# Antibody Fv variants against dynein light chain

The target is eukaryotic dynein light chain: MSDRKAVIKNADMSEDMQQDAVECATQALEKYNIEKDIAAHIKKEFDKKYNPTWHCIVGRNFGSYVTHETKHFIYFYLGQVAILLFKSG

The starting Fv, numbered sequentially along each chain: VH: QVQLVQSGAEVKKPGASVKVSCKASGLNISYGGINWMRQAPGQGLEWMGWIYPLLDKTTYADKFQGRVTFTLDTSISTAYMELSRLRSDDTAVYYCARRIPSSDVGRSYLEIWGQGTLVTVSS VL: DVVMTQSPLSLPVTLGQPASISCRSSQSLVDEDRGTLLHWYLQKPGQSPQLLIYLASNRASGVPDRFSGSGSGTDFTLKISRVEAEDVGVYYCMQRLQSPRTFGQGTKLEIK

Structure prediction before any mutation:
Amino acid sequence: MSDRKAVIKNADMSEDMQQDAVECATQALEKYNIEKDIAAHIKKEFDKKYNPTWHCIVGRNFGSYVTHETKHFIYFYLGQVAILLFKSG
Amino acid sequence: QVQLVQSGAEVKKPGASVKVSCKASGLNISYGGINWMRQAPGQGLEWMGWIYPLLDKTTYADKFQGRVTFTLDTSISTAYMELSRLRSDDTAVYYCARRIPSSDVGRSYLEIWGQGTLVTVSS
Amino acid sequence: DVVMTQSPLSLPVTLGQPASISCRSSQSLVDEDRGTLLHWYLQKPGQSPQLLIYLASNRASGVPDRFSGSGSGTDFTLKISRVEAEDVGVYYCMQRLQSPRTFGQGTKLEIK
């Protein structure tokens, strides 16, 4: 996989969880070609480790406005791909 | 096989600097945090800090702030720890450690350690 | 910084007998999301440390089931049900709840 630069745009999340999010997304981008499959994988892994209910959006050009639990939100880029991951409910 | 191989032992005089290398194989070194620890002879382990290249994040333990620098050369898959203004009490074995790559978030605590690099500081 | 205190510091054990190592932290290691952020390491003679137990009670891959971890909050115990010759070394507890990561002083296990 080519070297990709992570850019965290917005985070309300512990450093350990941020690392988990970035690593999980990095590996998912190597494994899956379709954005919805990448999002599903990330959401499923976070539900498993950090309990439901997480939501994940993966894409290149989207707007978003969400309400999230405190300390359970990250929005970052891996290269040109934007990833929004947050817990709500 | 995932492996971290560190540079060889060094002997330094007080006031000098040392740069220890940590070469990764079987993983992309940029995709995980690289932790540095040391262990003085006959003593316990001490965390020096970490660098996470993809996050562009570096944290130094307060004790080493201002004397230690972590860097990375991704082209040769190698991390470096440089410790300056060496003192005799910096004599220790220095270790790098890095999480094993996994898309499984539950495995994020699994790490691999380098073999250690003895740095001896003496006059 | 979170202070980690181990006891005993030296632990001679007869081969085949149980061993128990205690670790106490200066504050709770429980995190709402991440669990109990206490790990145990073994450093065998001449080797780098290796992870034995993560999150207080989970065995790392390849670790025999004679090793078990327990405890929560501030008091933690590592047990070896039947000590074997390969278990000789120094055992460390480590917290990663907050920076800096801190280790206990180590417990040197020896066969007597």
């Amino acid at each position: 996989m080519s070297d990709r630069k992570a850019v965290i745009k917005n985070a309300d999340m512990s450093e350990d969880m941020q690392q988990d999010a970035v690593e999980c997304a990095t590996q998912a981008l190597e494994k899956y070609n379709i954005e919805k499959d990448i999002a599903a994988h990330i959401k499923k892994e976070f539900d498993k480790k950090y309990n439901p209910t997480w939501h994940c959006i993966v894409g290149r050009n989207f707007g978003s406005y969400v309400t999230h639990e405190t300390k359970h939100f990250i929005y970052f880029y891996l290269g040109q791909v934007a990833i929004l991951l947050f817990k709500s409910g | 096989q995932v492996q971290l191989v560190q540079s060889g032992a060094e002997v330094k005089k007080p006031g000098a600097s040392v740069k220890v290398s940590c070469k990764a194989s079987g993983l992309n070194i940029s995709y995980g945090g690289i932790n540095w620890m040391r262990q003085a002879p006959g003593q316990g382990l001490e965390w020096m800090g970490w660098i996470y290249p993809l996050l562009d994040k570096t944290t130094y333990a307060d004790k080493f702030q201002g004397r230690v620098t972590f860097t990375l050369d991704t082209s040769i898959s190698t991390a470096y720890m440089e410790l300056s203004r060496l003192r005799s009490d910096d004599t220790a074995v220095y270790y790098c450690a890095r999480r094993i790559p996994s898309s499984d978030v539950g495995r994020s605590y699994l790490e691999i350690w380098g073999q250690g690099t003895l740095v001896t500081v003496s006059s | 910084d979170v202070v980690m205190t181990q006891s005993p510091l030296s632990l001679p054990v007869t081969l085949g007998q149980p061993a128990s190592i205690s670790c106490r932290s200066s504050q709770s290691l429980v995190d709402e999301d991440r669990g109990t952020l206490l790990h145990w390491y073994l450093q065998k003679p001449g080797q780098s440390p290796q992870l034995l137990i993560y999150l207080a009670s989970n065995r790392a891959s390849g670790v025999p089931d004679r090793f078990s971890g327990s405890g929560s909050g501030t008091d933690f115990t590592l047990k070896i049900s039947r000590v074997e010759a390969e278990d000789v070394g120094v055992y460390y507890c480590m917290q990663r709840l907050q920076s800096p990561r801190t280790f206990g002083q180590g417990t040197k296990l020896e066969i007597k």

Every structure and binding effect described here is inferred by computation, and none has been measured.

## VH R99Y

Swapping VH R99 for tyrosine is predicted to be very harmful. This CDR-H3 arginine forms a salt bridge with target D20 and lies against target E23. Tyrosine offers no charge to these acidic helix residues, which may explain the loss, although the variant cannot be placed reliably on the target.

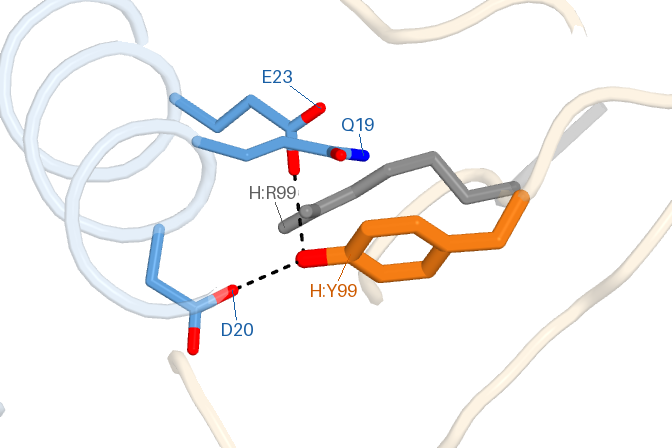
VH R99Y is shown with the old side chain in gray, the new one in orange, and target Q19, D20 and E23 in blue. These views use one predicted model apiece and draw its polar contacts as dashes; the text counts only contacts that most of the models share.

## VH P101K

VH P101K, also in CDR-H3, gives a predicted loss. The proline only grazes target E23 and Q27. Lysine might seem a natural partner for the glutamate, but no dependable binding geometry emerges, so nearby opposite charge is apparently not enough.

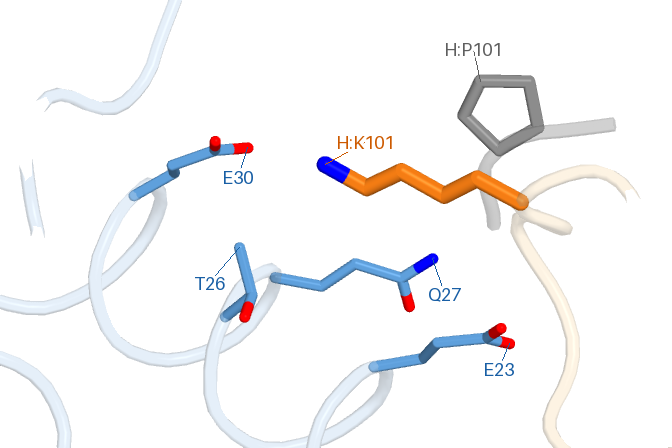
VH P101K is shown with target E23, T26, Q27 and E30.

## VH G32R

The CDR-H1 swap VH G32R is predicted to be harmless, but brings no gain. Glycine hardly reaches target E23, whereas arginine meets target Q19 and forms salt bridges with D20 and E23. It also approaches the positive target K49, and VH R99 loses its contact with target E23. These costs may cancel the benefit.

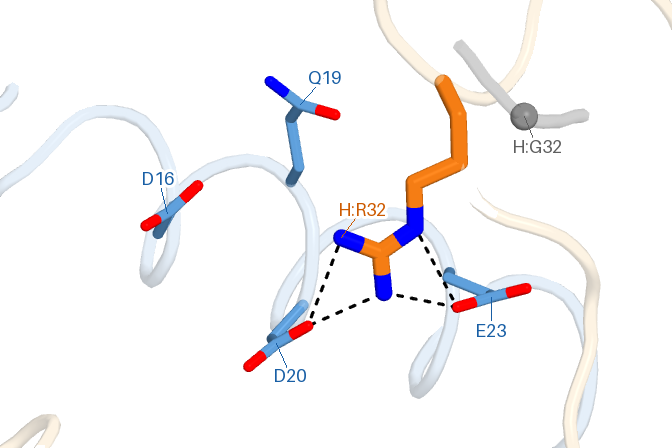
VH G32R appears beside target D16, Q19, D20 and E23.

## VH L54D

VH L54D is predicted to be neutral. The CDR-H2 leucine rests against target K5, A6 and V22; aspartate keeps the A6 contact and hydrogen-bonds to target Q19. Meanwhile, VH Y31 picks up target V22 and E23, perhaps compensating for the lost hydrophobic packing.

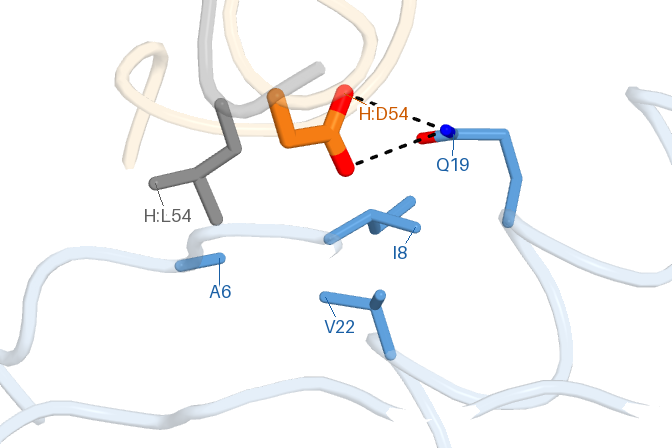
VH L54D is shown near target A6, I8, Q19 and V22, with the old binder overlaid on the new pose.

## VH S103T

Neither gain nor loss is predicted for VH S103T in CDR-H3. Both residues contact target Q27, as suits their similar chemistry. Threonine adds a backbone hydrogen bond to target H41, while VH L54 loses contact with target V22.

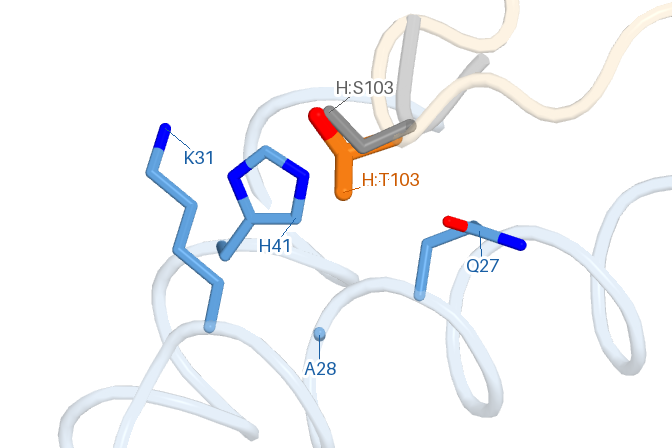
VH S103T is drawn with target Q27, A28, K31 and H41.

## VL R96N

VL R96N is predicted to be harmless. The CDR-L3 arginine forms a salt bridge with target D16, while asparagine makes no lasting contact. The bridge may be dispensable because VL R34 also pairs with that aspartate, or because new contacts from VH Y31 to target A6 and V22 compensate.

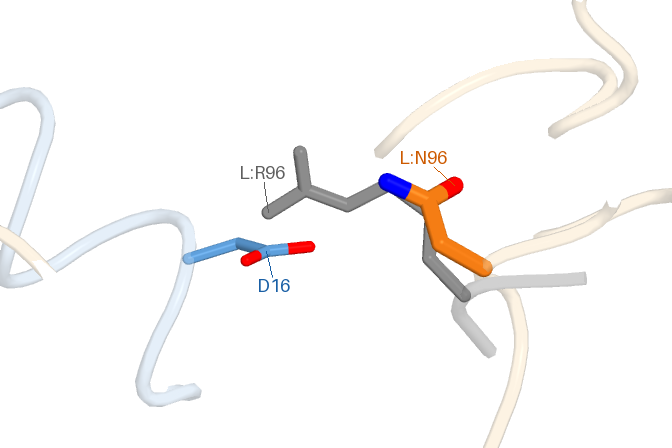
VL R96N appears with target D16.

## VH S103E

Predicted binding is essentially unchanged by VH S103E. Glutamate trades serine's contact with target Q27 for a salt bridge with target K31, and VH R99 stops resting against target E23. Charged groups must shed water to pair up, which may be why the new bridge earns nothing overall.

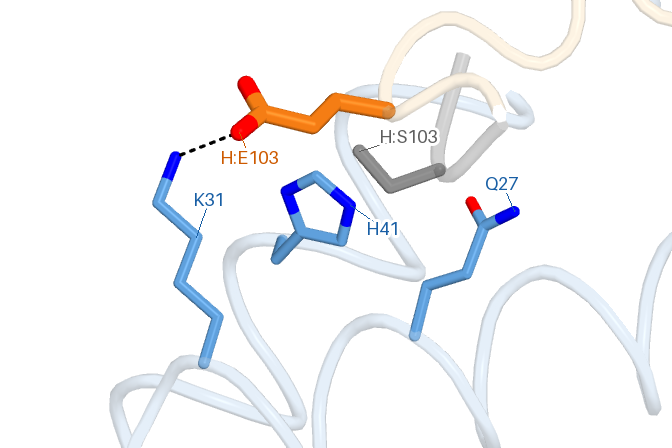
VH S103E is shown beside target Q27, K31 and H41.

## VL R34M

A predicted loss follows from VL R34M. In CDR-L1, the arginine both lies along target D16 and forms a salt bridge with it. Methionine is long and flexible but uncharged, and the variant has no trustworthy pose, suggesting that reach alone does not suffice.

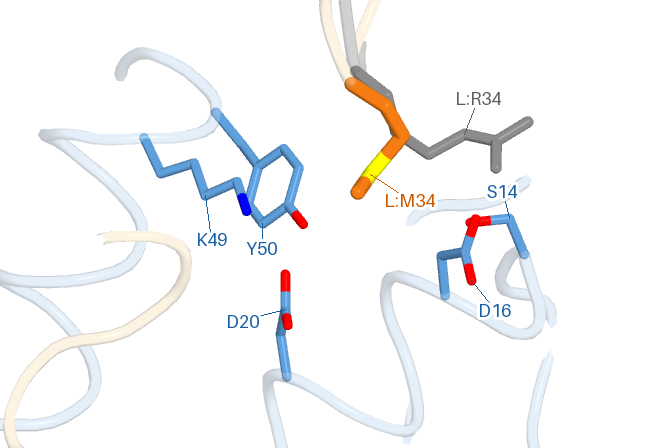
VL R34M is drawn with target S14, D16, D20, K49 and Y50.

## VH Y109R

VH Y109R produces a large predicted loss. The CDR-H3 tyrosine sits against target K49, and an aromatic ring is a good partner for lysine. Arginine could repel that residue instead, though there is no reliable model of the complex to confirm it.

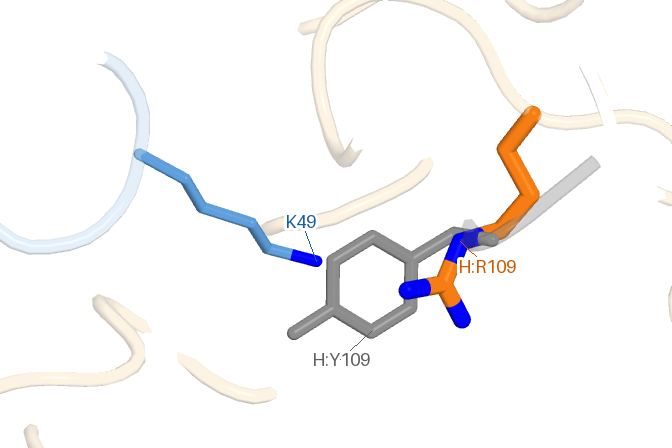
VH Y109R is shown with target K49.

## VH N28S

VH N28S is predicted to make no real difference. The CDR-H1 asparagine brushes target M1, and serine just as lightly brushes target D3, so little seems to be at stake. Elsewhere, VH R99 loses its packing with target E23 and VH Y109 with target K49, without evident cost.

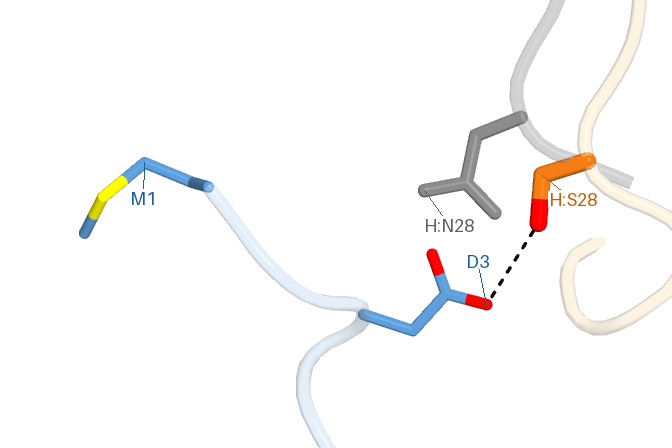
VH N28S appears near target M1 and D3.

## VH R99L

VH R99L is predicted to be severely harmful. Leucine cannot replace the salt bridge to target D20, and the variant finds no convincing placement. With both aromatic and aliphatic replacements faring badly, the likely requirement is arginine's charged, hydrogen-bonding tip. The parent sequence is still the starting Fv.

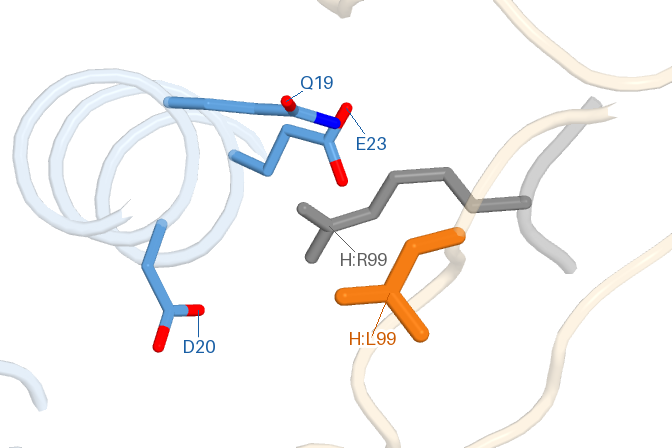
VH R99L is drawn beside target Q19, D20 and E23.

## VH D104S

VH D104S is predicted to be helpful. The CDR-H3 aspartate holds its negative charge close to target E45, whereas the small, neutral serine makes only faint contact there. The gain probably comes from relieving repulsion, which shows that a swap can help without building a substantial new contact. This variant becomes the parent sequence.

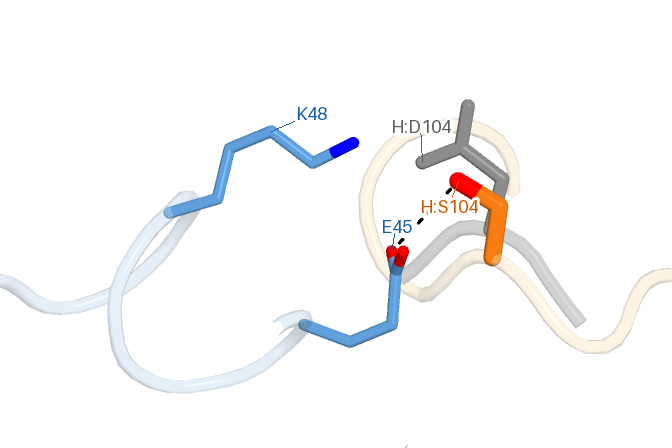
VH D104S is shown with target E45 and K48.

## VL R34H

Against the new parent sequence, VL R34H is a large predicted loss. Arginine's packing and salt bridge with target D16 give way to an uncertain pose. Histidine is shorter and mostly uncharged at neutral pH. Taken with methionine, it suggests that this position needs both length and positive charge.

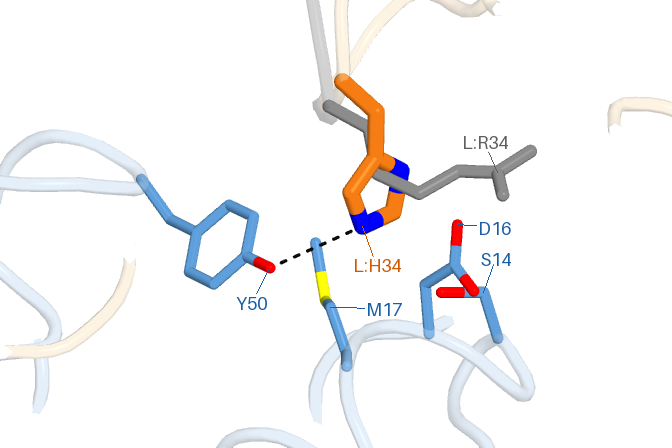
VL R34H appears with target S14, D16, M17 and Y50.

## VH L54I

VH L54I is predicted to be harmless, with no advantage, and is not kept. Like leucine in the parent sequence, isoleucine contacts target K5 and A6 and shares a backbone hydrogen bond with A6. It also reaches target R4. Since aspartate is tolerated too, side-chain identity seems to matter little here.

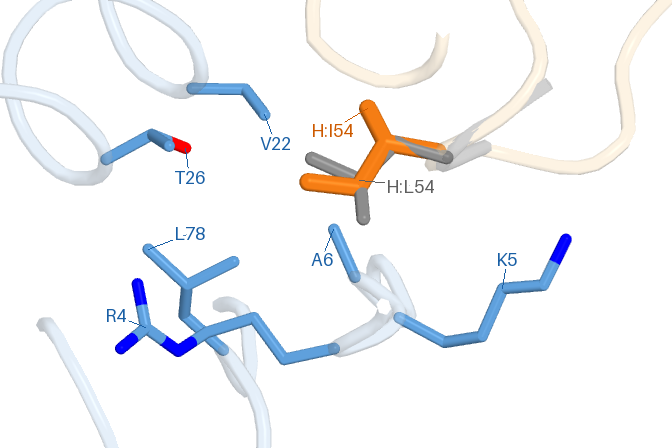
VH L54I is drawn with target R4, K5, A6, V22, T26 and L78.

## VH P101Y

VH P101Y brings a large predicted gain. Where proline only skims target E23 and Q27, tyrosine lies along the target helix across D20, E23, C24 and Q27. Its broad, rigid ring plausibly covers surface that proline cannot reach and that a flexible, charged lysine suits poorly.

The binding pose also shifts. VH Y31 gains a hydrogen bond to the backbone of target R4 and contacts with target A6 and V22, while VH L54 gives up target K5 and its backbone bond to A6. Some of the benefit may therefore come from this rearrangement. The swap joins VH D104S in the parent sequence.

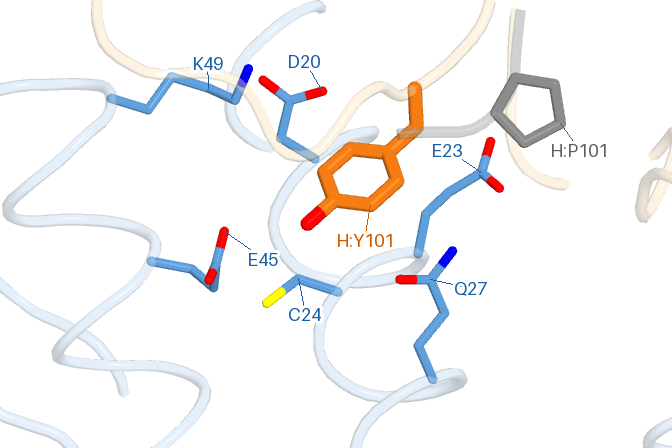
VH P101Y is shown with target D20, E23, C24, Q27, E45 and K49, with the old binder overlaid on the new pose.

## VH G106W

VH G106W is predicted to be helpful. The CDR-H3 glycine makes a backbone-to-backbone hydrogen bond with target K48; tryptophan instead rests against target K49. An indole ring can cover a lysine's hydrocarbon stem and attract its charge, which may outweigh the lost bond. Contacts also change in CDR-H2, where VH Y52 gains target Q18, VH L55 gains target I8 and VH L54 loses target A6. The swap is kept.

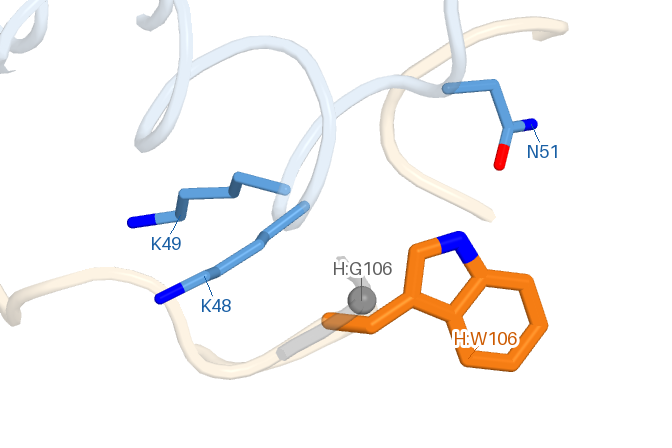
VH G106W appears beside target K48, K49 and N51.

## VH P101Y/D104S/G106W

The best design of the series carries VH P101Y/D104S/G106W, all in CDR-H3, and shows a large predicted gain over the start, with a confidently modelled interface.

Its sequence is: VH: QVQLVQSGAEVKKPGASVKVSCKASGLNISYGGINWMRQAPGQGLEWMGWIYPLLDKTTYADKFQGRVTFTLDTSISTAYMELSRLRSDDTAVYYCARRIYSSSVWRSYLEIWGQGTLVTVSS VL: DVVMTQSPLSLPVTLGQPASISCRSSQSLVDEDRGTLLHWYLQKPGQSPQLLIYLASNRASGVPDRFSGSGSGTDFTLKISRVEAEDVGVYYCMQRLQSPRTFGQGTKLEIK

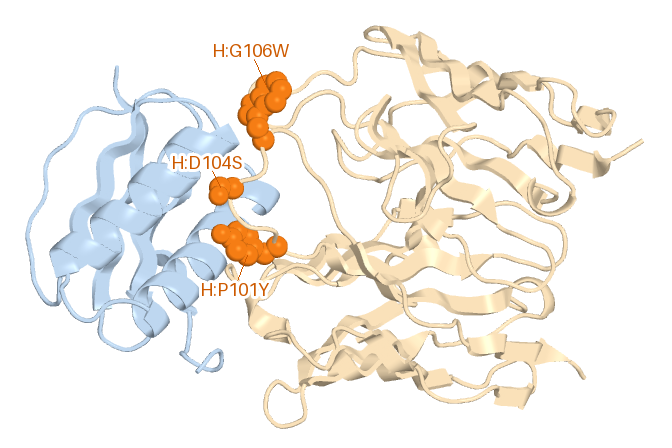
The whole final complex is shown with the target in pale blue, the binder in pale orange and the side chains that differ from the start as orange spheres.

## What this target wants from a binder

The predictions favor arginine at VH 99 and VL 34, facing target D16 and D20. Every replacement tried at either position is a predicted loss. Salt bridges are not equally valuable, however: removing the one at VL 96, or adding others at VH 32 or VH 103, changes little.

In CDR-H3, the predictions favor aromatic side chains, with tyrosine at VH 101 along the target helix from D20 to Q27 and tryptophan at VH 106 against target K49. Tyrosine is also preferred to arginine at VH 109, although its direct contact appears dispensable. A small, neutral residue suits VH 104, where serine hydrogen-bonds to target E45 in the final model.

Around this core, VH Y31, Y52 and L55 together cover target A6, I8, Q18 and V22, and VL D33 meets target M17, Y50 and H72, but no variant tests these positions. VH 28, VH 54 and VH 103 tolerate the swaps tried.

The predictions argue against removing either key arginine, putting lysine at VH 101, or placing like charges together, as with aspartate at VH 104 beside target E45 and, probably, arginine at VH 109 near target K49.